Minibinder design against a fungal RNA polymerase II subunit

Target sequence: MDALVTNVNKMGFFAEVGPLSIFVSSHLLPIDYKFQPDANPPEFVSATDNIVKGRKVRLRIVGTRVDANEIFAIGTMKEDYLGPFD

Starting binder sequence: QVEKLIKKIKKLIKKLAKANDKDAEEIFEELMESLEELVEQVPDIEVLEELYEEIEEFIEEAIKEVENKEVRKYLTAAALIFRILVREAKKKQ

Backbone model:
Amino acid sequence: MDALVTNVNKMGFFAEVGPLSIFVSSHLLPIDYKFQPDANPPEFVSATDNIVKGRKVRLRIVGTRVDANEIFAIGTMKEDYLGPFD
Amino acid sequence: QVEKLIKKIKKLIKKLAKANDKDAEEIFEELMESLEELVEQVPDIEVLEELYEEIEEFIEEAIKEVENKEVRKYLTAAALIFRILVREAKKKQ
């Protein structure tokens, strides 16, 4: 699932696909991603890539919750074909 | 020790539900750290599942009272991540 990163913090990042909001915990990132607290905007950085607001990422959904007016999900990047692609 | 951690988690959930957007992120970070600590400190899976259900219900009640979309996203994320943490702990045992 291809999502747009909307917010990054120490615990992970939020992304969106239309009405779907997705959170990816820092525990569900490849181990080489490190949070950069001094970056503005905040980001996770690996040897070859980064995750920052405005970037597109490919995610797998591992949990969902659907309320009357909201759809929310937990995503992962811990597979070979997942991660930043733009 | 565990009882104090549970009280802290419930306080953080209440505090998060009342927070503005800026404070919500910091409270969410502390809540997530406390939930991770709880899973680490409760080795008995049956006890952990009982605590999970209690805390999950507490979060669900808090979500019903929140109209702020950003706060609801943080609370929902906490509930779903906690479920994942508990499920991962069960697999290790």

The target was a DNA-directed RNA polymerase II subunit from Ustilaginomycotina, or possibly one domain of it, and the binder was a helical protein of 93 residues. All structures and binding effects described here were computed by a predictive model, and none was measured in a laboratory.

The site lay mostly on target strands, where Phe14, Phe23, Phe72 and Ile74 formed a hydrophobic surface together with the loop residue Met11. In the starting design, binder helix 4 covered much of this surface with Ala77, Leu80 and Ile81, while helix 2 brought Phe28 and Met32 against target Met11. Polar contacts came from binder glutamates reaching target Asn9, Lys10, His27 and Arg65, and from binder Arg72 pairing with target Glu70. Each trial modified the running best, initially the starting design, and was compared with it.

Trial 1. Following the change of isoleucine 63 to serine, predicted binding to the target was about the same. Binder Ile63, on helix 3, had only grazed target Arg65, and the small polar serine made no lasting contact. There was apparently little to lose here, and the starting design remained the running best.

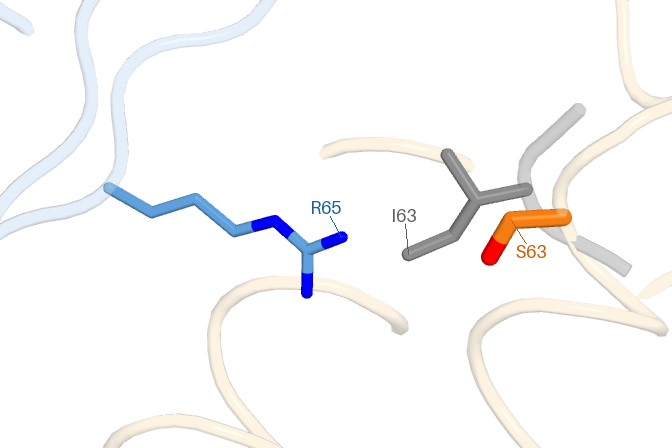
Isoleucine 63 to serine beside target Arg65, with the old side chain in gray, the new one in orange and the target in blue. Dashes in these pictures mark polar contacts in a single prediction; the text counts only contacts that most of the models share.

Trial 2. Computed for glutamate 29 to lysine, glutamate 36 to leucine, lysine 73 to phenylalanine and arginine 87 to lysine together: weaker binding. On helix 2, Glu29 had rested against target Lys10 and Met11, and Glu36 had hydrogen-bonded to target His27. On helix 4, Lys73 had lain against target Phe14 and Phe72, and Arg87 had brushed target Val62. The variant could not be placed reliably on the target, so its contacts offered no explanation. Repulsion between binder Lys29 and target Lys10 was one possibility. All four changes were dropped.

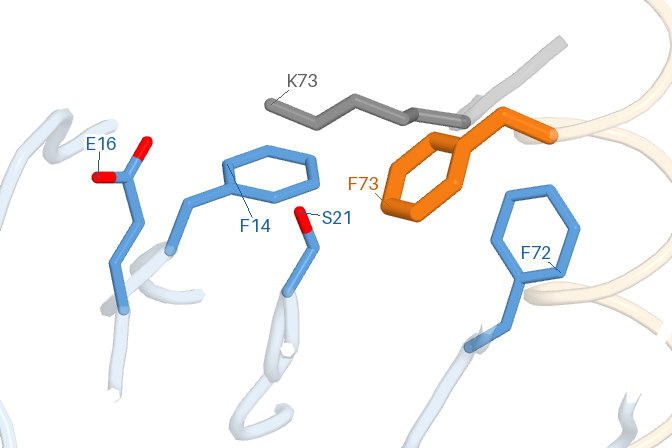
Lysine 73 to phenylalanine, with target Phe14, Glu16, Ser21 and Phe72.

Trial 3. Glutamate 36 to aspartate with glutamate 60 to serine seemed not to matter for predicted binding. The shorter Asp36 kept both the hydrogen bond and the packing with target His27. Ser60, on helix 3, gave up the salt bridge to target Arg65, which suggested that this particular ion pair was dispensable. Neither change was kept.

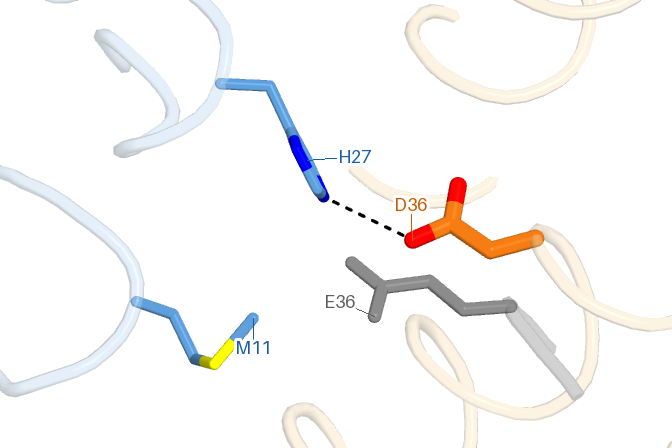
Glutamate 36 to aspartate, with target Met11 and His27.

Trial 4. For glutamate 29 to isoleucine, the modelled binding outlook was positive. Ile29 retained the contacts with target Lys10 and Met11 and extended them to Asn9. Nearby, binder Glu25 gained a hydrogen bond to target Asn7, and binder Glu33 came against target Met11. The glutamate had formed no salt bridge, so a branched hydrocarbon probably suited this packing role better. The variant became the running best.

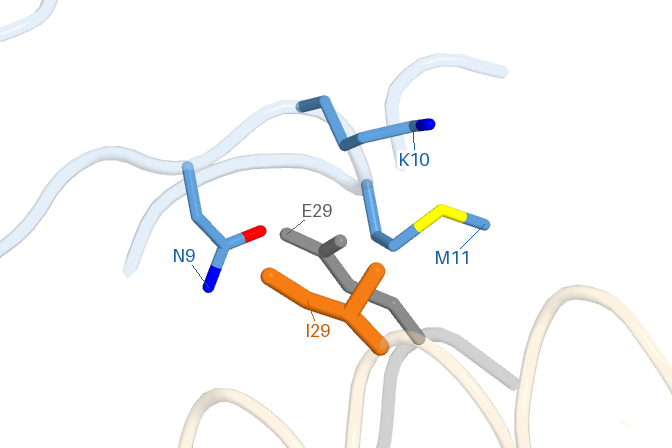
Glutamate 29 to isoleucine, with target Asn9, Lys10 and Met11.

Trial 5. Following phenylalanine 28 to tryptophan, computed binding was essentially unaltered. Binder Phe28 had leaned on target Phe23, and the larger indole also reached target Met11 and Phe14, while binder Glu36 lost its packing against target His27. The wider coverage brought no evident benefit, and Phe28 stayed.

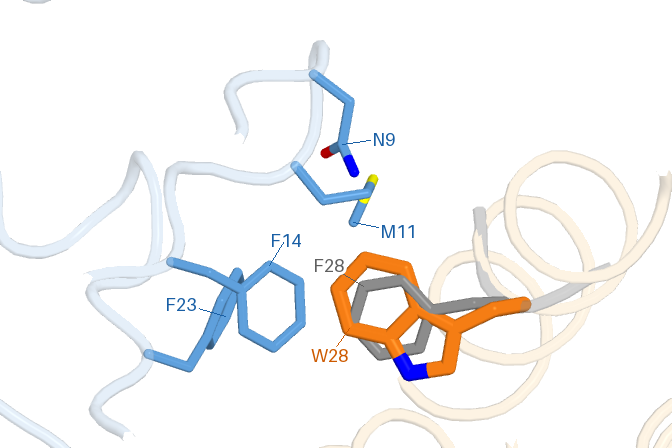
Phenylalanine 28 to tryptophan, with target Asn9, Met11, Phe14 and Phe23.

Trial 6. Computed for glutamate 36 to tyrosine: much the same binding. Tyr36 preserved the interactions with target His27, and added packing against target Met11 and a hydrogen bond to target Ser25. A ring tipped with a hydroxyl looked well matched to this partly polar patch, so the contacts did not explain the lack of gain. The running best was unchanged.

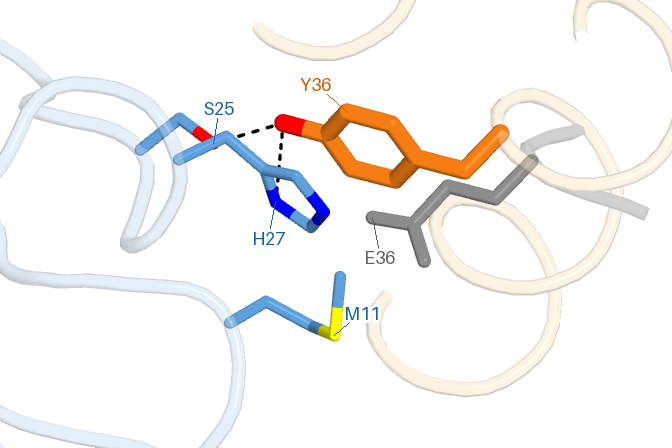
Glutamate 36 to tyrosine, with target Met11, Ser25 and His27.

Trial 7. Isoleucine 84 to tyrosine seemed to help predicted binding. Ile84, on helix 4, had only skimmed target Leu28, Val62 and Ile74, whereas Tyr84 settled against Leu28 and Ile74. New packing also appeared between binder Phe28 and target Phe14, binder Ile63 and target Arg65, and binder Leu80 and target Ala73. The longer aromatic side chain probably spanned a gap that isoleucine had left open. Tyr84 joined Ile29 in the running best.

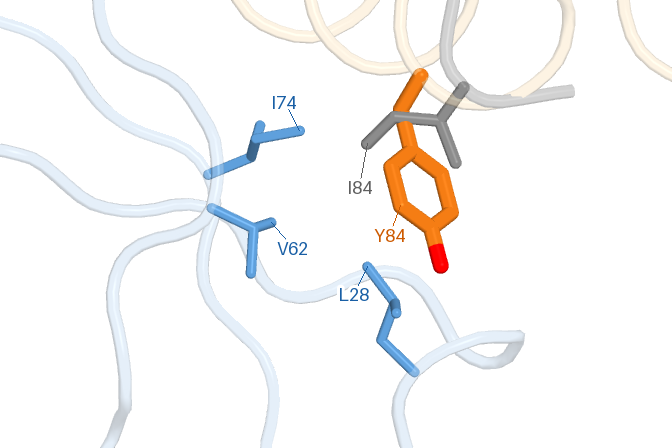
Isoleucine 84 to tyrosine, with target Leu28, Val62 and Ile74.

Trial 8. For leucine 80 to asparagine, the predicted outlook was strongly negative. Leu80 had nestled among target Thr64, Arg65, Ala73 and Ile74. Asn80 packed against only Arg65 and Ile74, although it hydrogen-bonded to the arginine. Binder Glu56 gained a salt bridge to that arginine, but binder Arg83 brought a like charge close to it, and binder Glu36, Ile63 and Ile81 each lost packing. The new polar bonds probably could not repay the cost of burying an amide in place of leucine. The change was discarded.

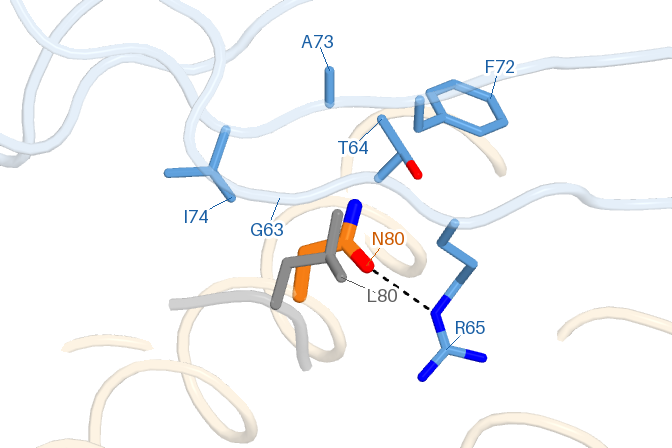
Leucine 80 to asparagine, with target Gly63, Thr64, Arg65, Phe72, Ala73 and Ile74.

Trial 9. Following alanine 77 to arginine, predicted binding was greatly reduced. The alanine methyl had sat against target Phe14 and Phe23. Arg77 instead hydrogen-bonded to target Ser21 and formed a salt bridge with target Glu70, and the binder shifted. Binder Glu25 let go of target Asn9, binder Phe28 left target Phe23, and binder Arg83 approached the like-charged target Arg65. Arginine was probably too bulky for this close approach of the helix, and Ala77 was retained.

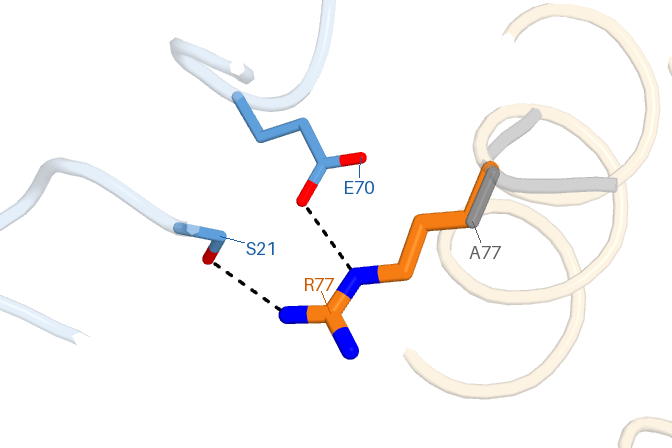
Alanine 77 to arginine, with the old binder laid onto the new pose and target Ser21 and Glu70 drawn.

Trial 10. Computed for methionine 32 to arginine: far weaker binding. Arg32 still lay against target Met11 and added hydrogen bonds to its backbone and to target Ser25. Salt bridges formed elsewhere, but binder Lys73 left target Phe14, and binder Ile63 and Ile81 also lost packing. Stripping water from a charged group at a hydrophobic position may have cost more than the new bonds returned. Met32 stayed.

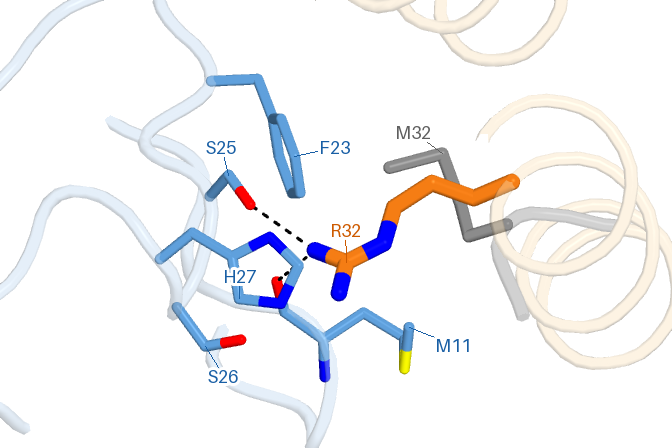
Methionine 32 to arginine, with target Met11, Phe23, Ser25, Ser26 and His27.

Trial 11. Isoleucine 63 to methionine with tyrosine 84 to lysine seemed to hurt modelled binding. Met63 lost the contact with target Arg65, and Lys84 held on to target Leu28 but not Ile74. A slender, charged lysine was plausibly a poor substitute for a ring on this hydrophobic patch, though the two changes were not separated. Both were dropped.

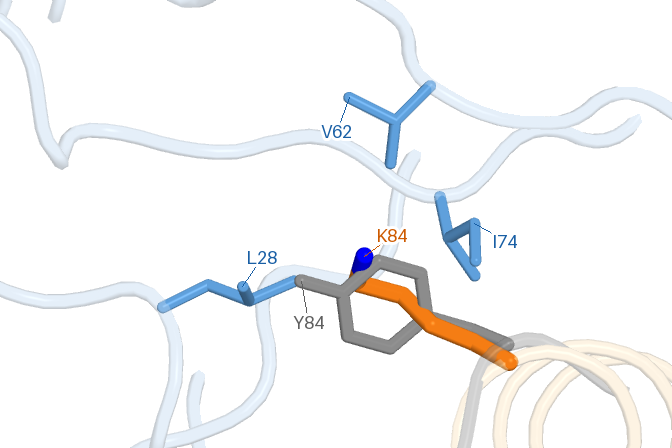
Tyrosine 84 to lysine, with target Leu28, Val62 and Ile74.

Trial 12. For phenylalanine 28 to methionine with isoleucine 29 to valine, the computed outlook was negative. Met28 touched target Met11 in place of Phe14 and Phe23, and the shorter Val29 no longer reached target Asn9. Binder Glu25 also lost its hydrogen bond to that asparagine, and binder Glu33 its salt bridge to target Lys10. Together, the smaller side chains appeared to loosen helix 2 from the target, and neither was kept.

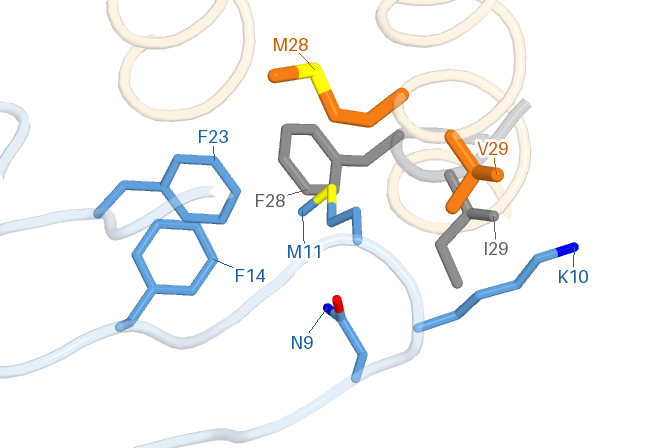
Isoleucine 29 to valine and phenylalanine 28 to methionine, with target Asn9, Lys10, Met11, Phe14 and Phe23.

Trial 13. Following isoleucine 63 to glutamine and isoleucine 81 to alanine, expected binding was about the same. Gln63 only brushed target Arg65 and Asp67, and Ala81 kept target Phe23 while losing Ser25 and Ile74. New salt bridges from binder Glu56 to target Arg65 and from binder Arg72 to target Asp67 may have offset the lost packing. The running best stood.

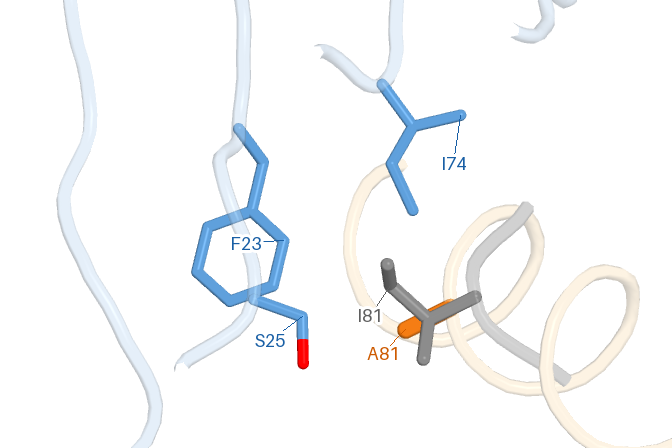
Isoleucine 81 to alanine, with target Phe23, Ser25 and Ile74.

Trial 14. Computed for glutamate 36 to tryptophan, threonine 76 to phenylalanine, leucine 80 to glutamate and tyrosine 84 to phenylalanine: weaker binding. Trp36 touched target His27 without the hydrogen bond. Phe76, on helix 4, spread beyond target Arg65 and Phe72 to Asp67 and Glu70, and Phe84 traded target Ile74 for Val62. Glu80 formed a salt bridge with target Arg65 but lost Thr64 and Ala73. A polar residue at binder position 80 was a reasonable suspect given trial 8, but no cause was isolated. The set was discarded.

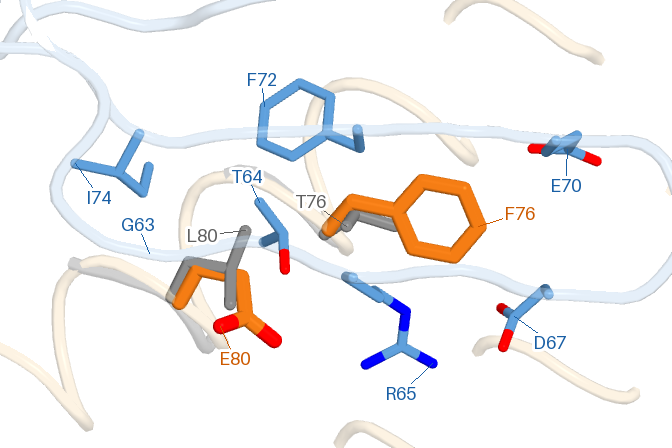
Leucine 80 to glutamate and threonine 76 to phenylalanine, with target Gly63, Thr64, Arg65, Asp67, Glu70, Phe72 and Ile74.

Trial 15. Glutamate 36 to tyrosine with glutamate 40 to aspartate seemed to help predicted binding. Tyr36 again added target Met11 and Ser25 to the His27 contact, while position 40, further along helix 2, made no stable contact before or after. Binder Met32 gained target Phe23 and binder Tyr84 gained target Val62, though binder Ile81 lost target Ser25. Tyrosine alone had made no clear difference in trial 6, so the gain may have depended on Asp40 or on the Tyr84 acquired since. Both changes entered the running best.

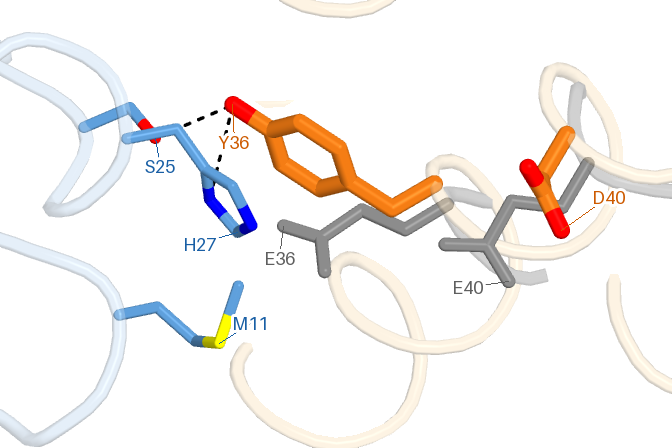
Glutamate 36 to tyrosine and glutamate 40 to aspartate, with target Met11, Ser25 and His27.

Trial 16. For phenylalanine 58 to leucine, isoleucine 63 to leucine, threonine 76 to alanine and lysine 91 to leucine, the predicted outlook was positive. Positions 58 and 91, on helices 3 and 4, had no lasting target contact in either form. Leu63 settled against target Asp67, and Ala76 kept the threonine's contacts with target Arg65 and Phe72. That arginine switched its salt bridge from binder Glu60 to Glu56 and met binder Ala79. Binder Arg72 hydrogen-bonded to the backbone of target Asp67, while binder Lys73 and Ala77 lost target Phe72. The gain may have reflected repacking around the arginine, but no single change could be credited. All four were carried forward.

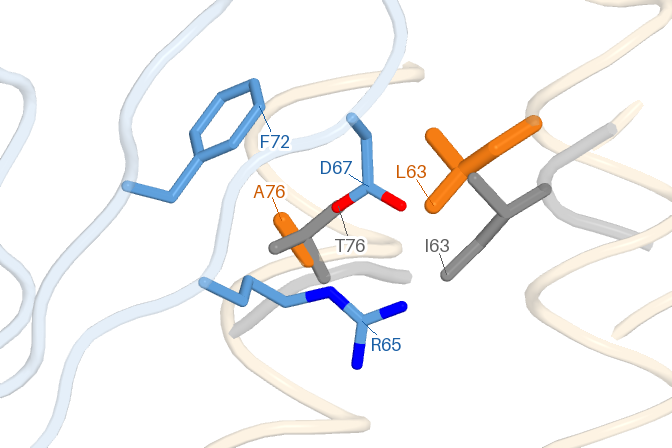
Threonine 76 to alanine and isoleucine 63 to leucine, with target Arg65, Asp67 and Phe72.

Trial 17. Following glutamate 56 to glutamine, lysine 73 to methionine, alanine 76 to glycine and isoleucine 81 to glutamate, computed binding was reduced. Neutral Gln56, on helix 3, lost the salt bridge to target Arg65, which returned to binder Glu60. Met73 kept target Phe14, whereas Gly76 left target Arg65 and hardly reached Phe72. Glu81 exchanged packing against target Phe23 and Ile74 for a hydrogen bond to Ser25. Lost packing, a charge beside hydrophobic residues and glycine's weak preference for helices could each have contributed. None of the changes was kept.

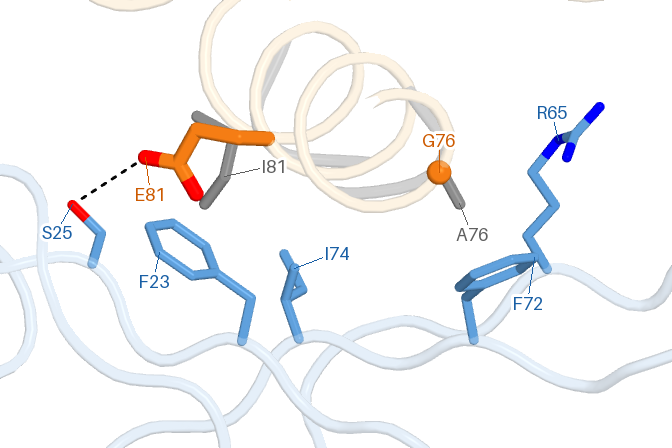
Isoleucine 81 to glutamate and alanine 76 to glycine, with target Phe23, Ser25, Arg65, Phe72 and Ile74.

Trial 18. Computed for phenylalanine 28 to tryptophan on the updated running best: essentially unaltered binding. Trp28 kept the phenylalanine's contacts with target Phe14 and Phe23 and added Met11. As in trial 5, either aromatic side chain appeared sufficient, and Phe28 remained.

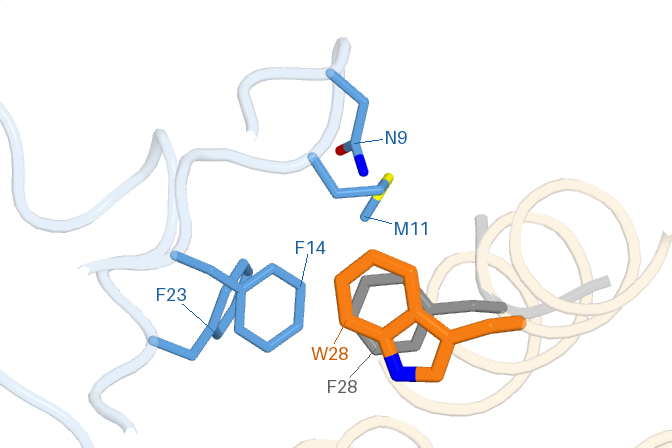
Phenylalanine 28 to tryptophan, with target Asn9, Met11, Phe14 and Phe23.

Trial 19. Glutamine 1 to histidine with phenylalanine 28 to tryptophan seemed to hurt predicted binding. Trp28 made the same contacts as in trial 18, and binder Arg72 gained packing against target Glu70. That comparison pointed to His1, at least alongside Trp28, yet neither residue at the binder's N-terminus made a stable target contact. The contacts left the result unexplained, and both changes were dropped.

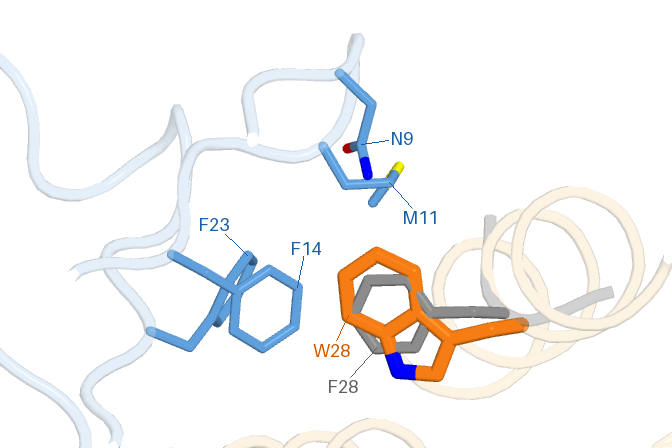
Phenylalanine 28 to tryptophan, shown beside target Asn9, Met11, Phe14 and Phe23.

The best design overall came from trial 16 and was predicted to bind far better than the starting design, with a confidently modelled interface. It differed from the start by Ile29, Tyr36, Asp40, Leu58, Leu63, Ala76, Tyr84 and Leu91.

Final binder sequence: QVEKLIKKIKKLIKKLAKANDKDAEEIFIELMESLYELVDQVPDIEVLEELYEEIEELIEEALKEVENKEVRKYLAAAALIFRYLVREAKLKQ

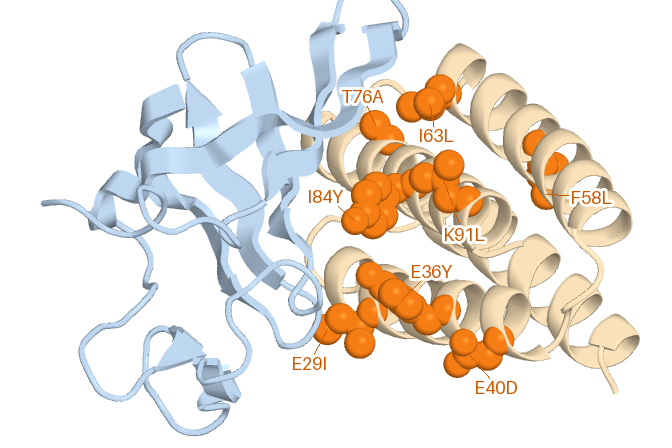
The whole final complex, with the target in pale blue, the binder in pale orange and the side chains that differ from the start as orange spheres.

Against this target, the predictions favored two helices presenting hydrophobic side chains of well-matched size. On binder helix 4, that meant a small alanine at 77 against target Phe14 and Phe23, a leucine at 80 among target Thr64, Arg65, Ala73 and Ile74, and a tyrosine at 84 reaching target Leu28 and Ile74. Binder position 81 tolerated alanine in one paired change. On helix 2, they favored an aromatic ring at 28, isoleucine at 29 against target Asn9 to Met11, and methionine at 32. Tyrosine at 36, leucine at 63 and alanine at 76 were supported only in combination with other changes. Around this core, binder Glu25, Glu33, Glu56 and Arg72 supplied polar partners for target Asn9, Lys10, Arg65 and Glu70, respectively.

The predictions most strongly disfavored arginine at binder positions 32 and 77 and asparagine at 80, even though each made new hydrogen bonds. Combinations that removed the ring at 28 or put a charge at 81 or 84 also fared worse. The modelled preference was to keep the hydrophobic core intact and leave polar groups around its edge.